Interviewer: The target is RCG57838, from Boreoeutheria: MNHMQSLRFEHKLYAQVKQKMEEMQQHNMSWIEVQFLKKAVDVLCQCRATLMYTYVFAFYLKKNNQSIIFENNQADLENATEVLSGYLERDISQDSLQDIKQKVQDKYRYCESRRRVLLQHVHEGYEKDLWEYIED

The starting binder is a nanobody: QVQLAESGGGLVQPGGSLRLSCSASGGSLFGFEVGWYRQAPGKQRELVASIYPFGSEFTNYADSVKGRFTISRDNVEKRVYLEMNNLKPEDTAVYYCNAEGYLDDYWGQGTQVTVSS

Where do they meet?

Designer: On a mostly helical target surface, including D76, N79, V83, E89 and the loop residue R90, alongside D106, K107, Y110, S113 and R114. All three binding loops, the CDRs, reach it. Numbering is sequential along each chain, not an antibody scheme. Every structure and binding effect here is computed rather than measured.

Interviewer: How does F54A+F58Y+L103R affect the favourability of binding?

Designer: It is predicted to rise sharply, and this mutant becomes the working design. In CDR2, A54 gives up phenylalanine's contact with target D76, keeps R114, and gains packing and a backbone hydrogen bond with Y110. Y58 still lies against target Y110 and S113 but, now carrying a hydroxyl, adds hydrogen bonds to S113 and R114. In CDR3, R103 forms a salt bridge with target E89, where leucine had no lasting contact. No single change can take the credit.

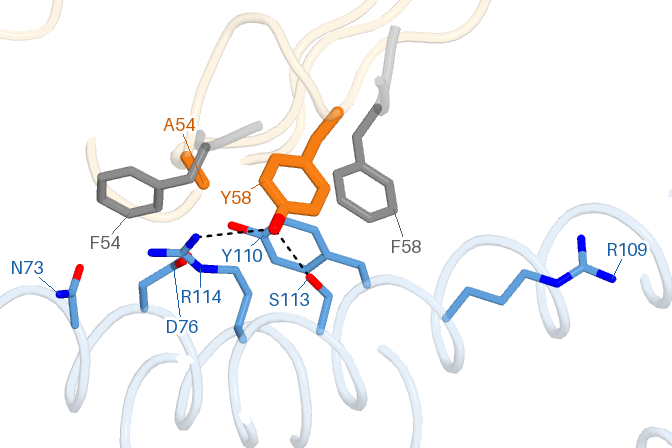
F58Y and F54A near target Y110, S113 and R114, with old side chains gray, new ones orange and target residues blue. Throughout, dashed lines are the polar contacts of just the one model drawn; the description keeps to bonds found in a majority of the models.

Interviewer: Would G31L compromise the binder's hold?

Designer: Yes, severely, the prediction says. Glycine in CDR1 only grazes target N79, and the mutant has no reliable placement. The contacts don't explain why.

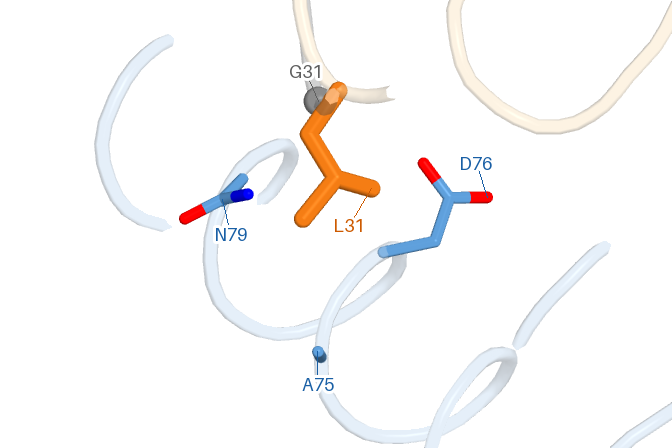
G31L overlaid on the earlier pose, near target A75, D76 and N79.

Interviewer: Your verdict on F30I+A54E: help, hindrance or neither?

Designer: A major predicted hindrance, leaving no trustworthy pose. Binder F30 rests on target A75, and A54 fits against Y110 and R114. Glutamate may crowd that spot or repel target D76, though F30I could also be responsible.

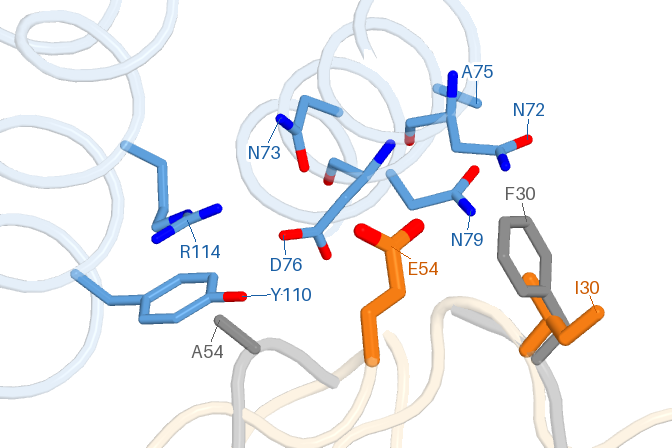
A54E and F30I overlaid near target A75, D76, Y110 and R114.

Interviewer: What does E33Y+Y52V do to affinity?

Designer: Predicted affinity drops steeply, and the binding geometry becomes uncertain. Binder E33 pairs with target K107, while Y52 hydrogen-bonds to D106 and lies against Y110. Losing the charge, the ring at 52, or both could explain it.

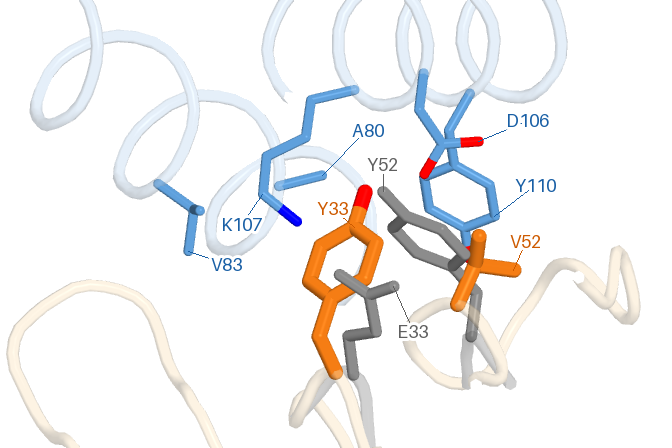
E33Y and Y52V overlaid near target D106, K107 and Y110.

Interviewer: Would P53E+E100R loosen the grip?

Designer: Yes, it is expected to loosen greatly, with no dependable pose. Binder P53 touches target D76, and E100 bonds with Y87 and K107. Both changes could bring like charges together: glutamate beside D76, arginine beside K107.

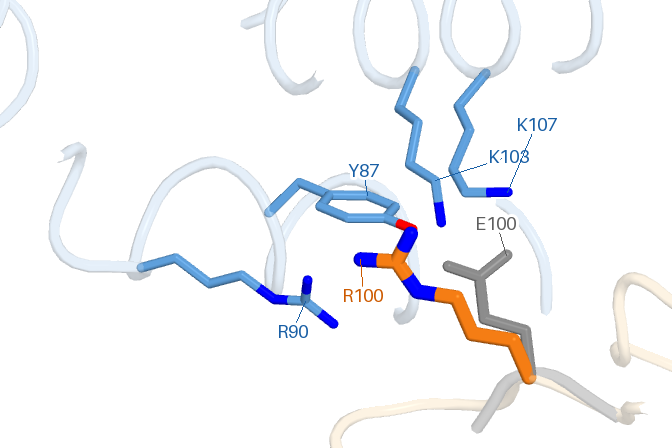
E100R overlaid near target Y87, R90, K103 and K107.

Interviewer: Does G31D+E33Y+Y52W help or hinder?

Designer: It hinders badly in the prediction, which cannot place the mutant with confidence. Binder E33's salt bridge to target K107 is removed, Y52's hydroxyl near D106 disappears, and an acid arrives near N79. Two larger rings may also crowd each other, but these effects can't be separated.

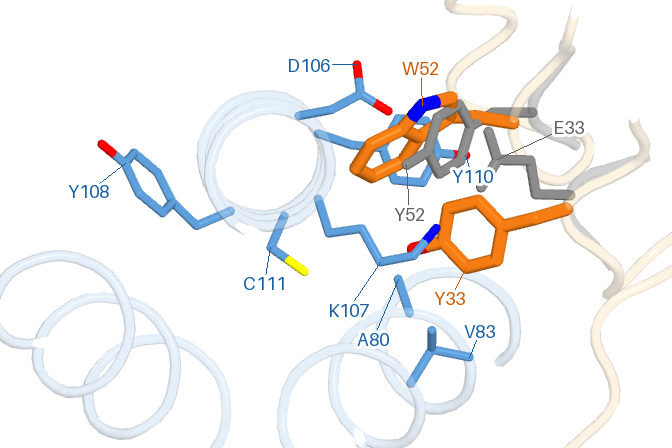
Y52W and E33Y overlaid near target V83, D106, K107 and Y110.

Interviewer: How does binding strength respond to Y102G?

Designer: Computed strength goes up, and the change is kept. The CDR3 tyrosine lies against target E82 and G86 and hydrogen-bonds to E89. Glycine trades these for a backbone hydrogen bond to R90, while binder Y52 regains contact with target K107. Flexibility may let the loop settle better.

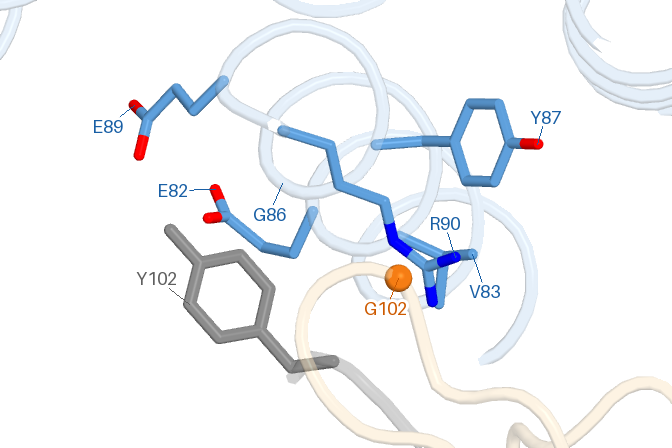
Y102G near target E82, G86, E89 and R90.

Interviewer: Would F30Y+Y52M+Y58H weaken the hold?

Designer: Yes, the modelled hold is far weaker, with no clear pose. Binder F30 only brushes the target, but Y52 and Y58 both contact target Y110, and Y58 bonds to S113 and R114. Replacing those tyrosines is the likelier cause, though unproven.

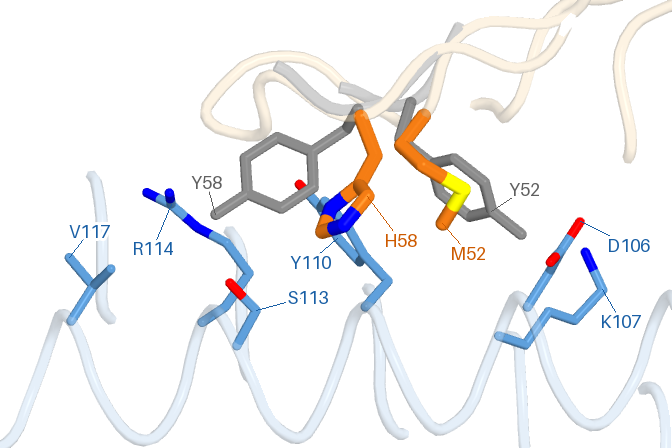
Y52M and Y58H overlaid near target D106, Y110, S113 and R114.

Interviewer: What is your verdict on G101Y?

Designer: A large predicted hindrance. Glycine skims target V83. Tyrosine instead meets N79, which also gains a hydrogen bond from binder G102's backbone, but binder E100 loses its salt bridge to target K107. The bulk apparently shifts CDR3, costing more than the new contacts repay.

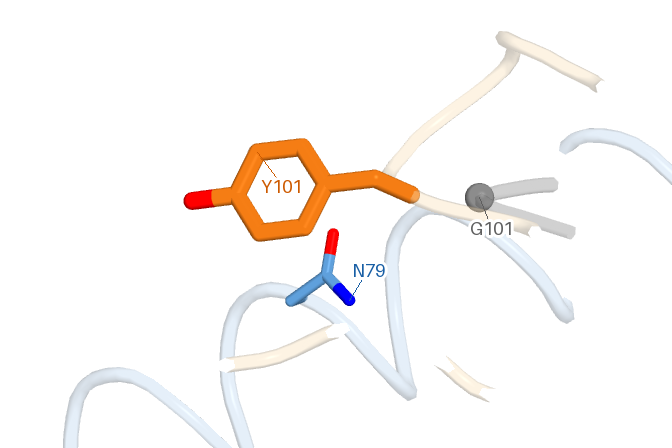
G101Y beside target N79, with the old binder overlaid on the new pose.

Interviewer: How is affinity affected by E57D?

Designer: It is predicted to fall sharply, with no convincing placement. Binder E57, in CDR2, has no persistent target contact, and aspartate keeps its charge, so the contacts offer no explanation.

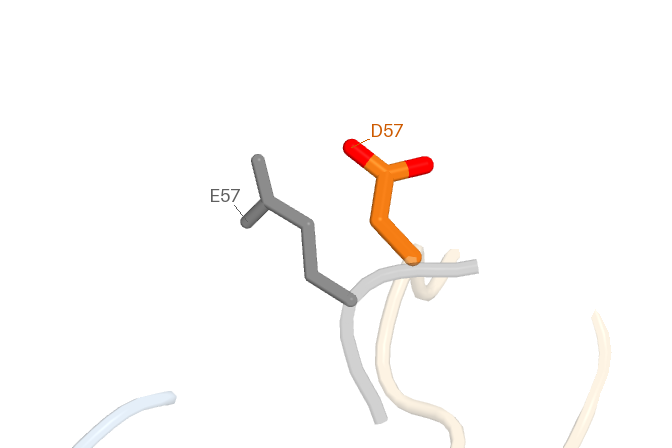
E57D, with no target residue close enough to draw.

Interviewer: Would D104L compromise the grip?

Designer: Yes, heavily, by prediction, and no pose is reliable. Binder D104 only grazes target R90. Its charge might suit that neighbourhood or support CDR3's shape, but so faint a contact settles little.

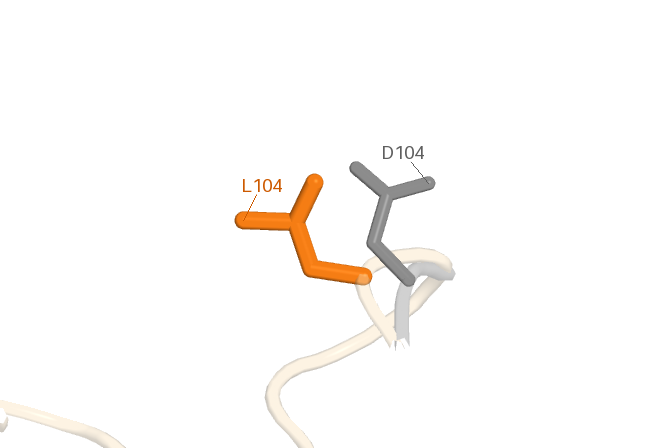
D104L overlaid on the earlier pose, with no target residue close enough to draw.

Interviewer: Is G31K+E33I a help, a hindrance or neither?

Designer: A predicted help, and both changes join the working design. K31 makes a backbone hydrogen bond to target N79, which glycine only brushes. I33 exchanges salt bridges with target K103 and K107 for packing against V83. That hydrophobic contact may repay the lost charges, though neither change is isolated.

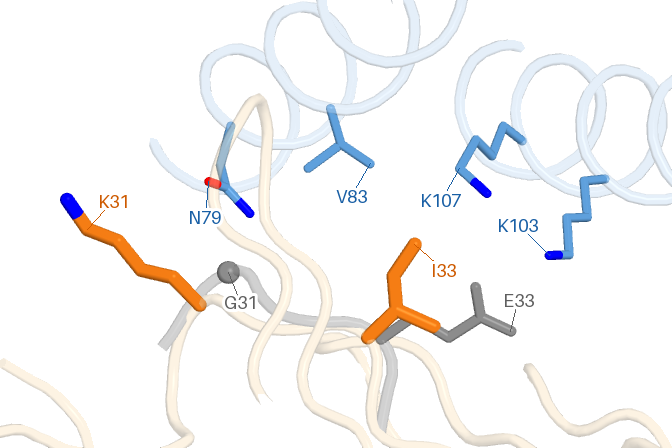
E33I and G31K near target N79, V83, K103 and K107.

Interviewer: What happens to the favourability of binding with D105K?

Designer: It goes down in the prediction, so D105 stays. The CDR3 aspartate pairs with target R90, whereas lysine pairs with D91. Despite new contacts elsewhere, binder E100 also loses its bridge to R90, and binder R103 ends up near that positive charge. R90 seems to need acidic partners.

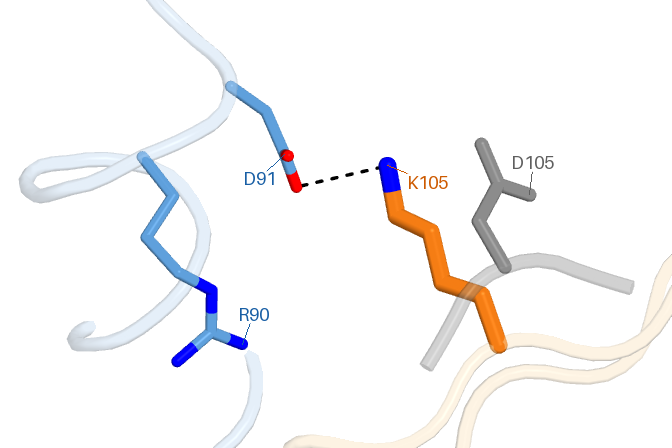
D105K near target R90 and D91.

Interviewer: Would A54F+G102Y+R103L loosen the hold?

Designer: Yes, restoring these starting residues is expected to loosen it greatly. F54 meets target D76 again, Y102 meets E82 and G86, and L103 touches G86. But the backbone bond to target Y110, the salt bridge to E89 and binder Y58's hydrogen bond to R114 all disappear. The added packing appears a poor substitute.

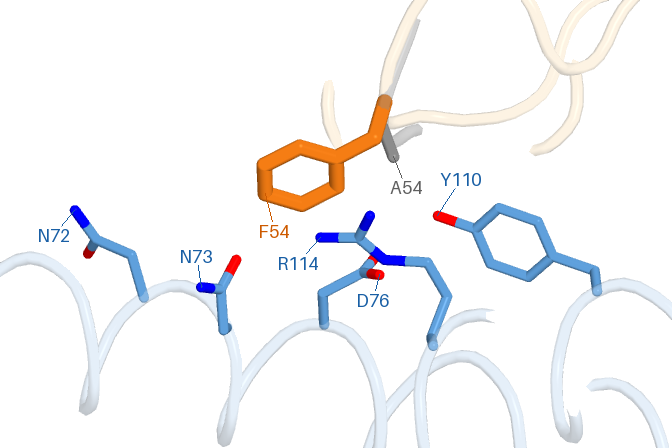
A54F near target D76, Y110 and R114.

Interviewer: And your verdict on Y52L+Y58L+G101S?

Designer: A severe computed hindrance, without a credible pose. Leucines probably cannot reproduce the tyrosines' fit around target Y110, and their side chains cannot hydrogen-bond to S113 or R114. Serine near target V83 may contribute too.

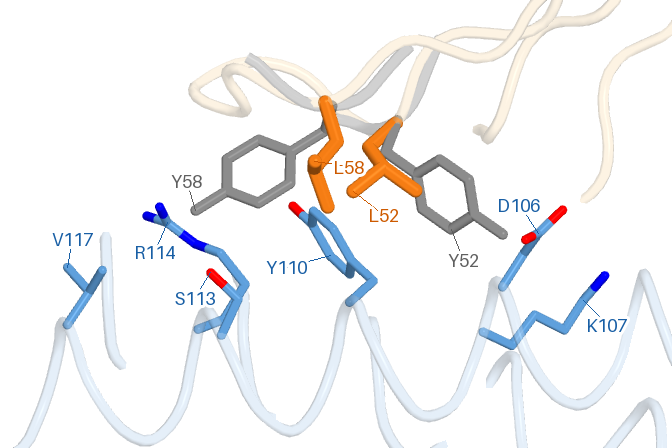
Y58L and Y52L overlaid near target K107, Y110, S113 and R114.

Interviewer: How does K31L+E100D affect binding strength?

Designer: Predicted strength falls steeply, and placement becomes uncertain. Binder E100 bridges target R90 and K107, which the shorter aspartate may fail to span. However, K31, whose backbone bonds to target N79, is also replaced, and leucine there already fares badly alone.

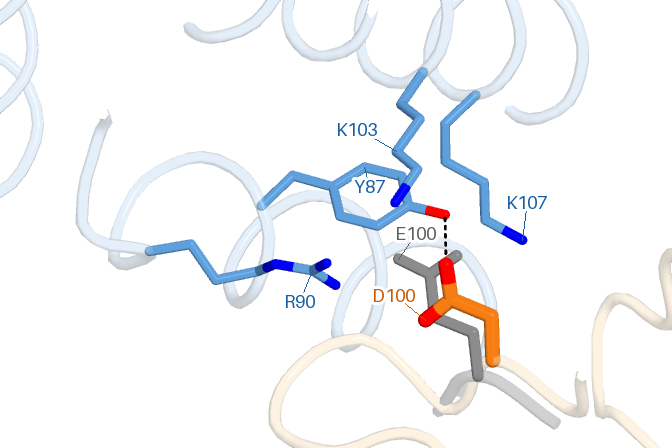
E100D near target Y87, R90, K103 and K107.

Interviewer: Would K31D compromise the hold?

Designer: Yes, greatly, according to the prediction. Aspartate still hydrogen-bonds to target N79 and also rests against it, but binder P53 loses contact with target Y110. Repulsion from nearby target acids might shift the binder.

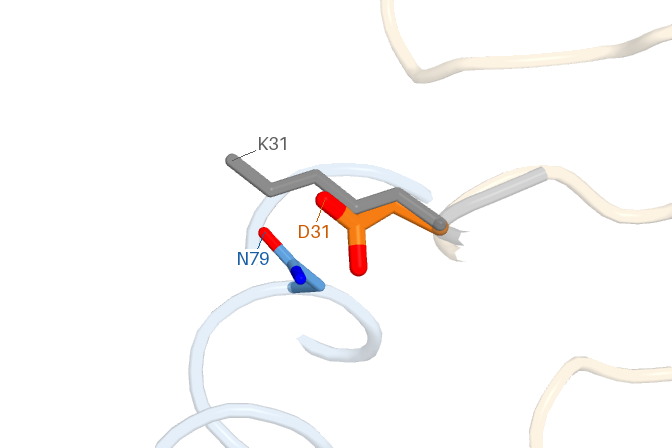
K31D beside target N79.

Interviewer: Which design comes out best overall?

Designer: The one carrying G31K+E33I+F54A+F58Y+Y102G+L103R, predicted to bind far better than the start, with a confidently modelled interface: QVQLAESGGGLVQPGGSLRLSCSASGGSLFKFIVGWYRQAPGKQRELVASIYPAGSEYTNYADSVKGRFTISRDNVEKRVYLEMNNLKPEDTAVYYCNAEGGRDDYWGQGTQVTVSS

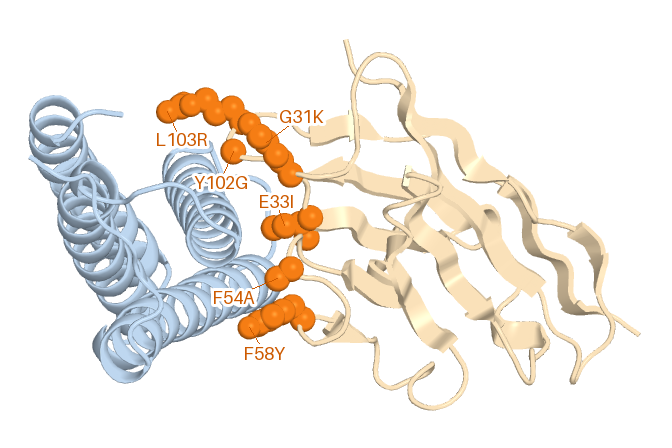
The final complex, target pale blue and binder pale orange, with side chains that differ from the start as orange spheres.

Interviewer: What does this target want from a binder?

Designer: The predictions favour a CDR2 fitted around target Y110: tyrosines at 52 and 58, the latter bonding to S113 and R114, with proline at 53 and a small alanine at 54. In CDR1, they favour lysine at 31 together with isoleucine at 33, meeting target N79 and V83. In CDR3, they favour glycines at 101 and 102 amid complementary charges: E100 for target R90 and K107, R103 for E89, and D105 for R90.

They disfavour leucine or aspartate at binder position 31, tyrosine at 101 and charge reversal at 105. Mutants replacing Y52, Y58 or E100 also fare poorly, though always alongside other changes. They also favour keeping binder E57 and D104, despite how little those residues touch the target.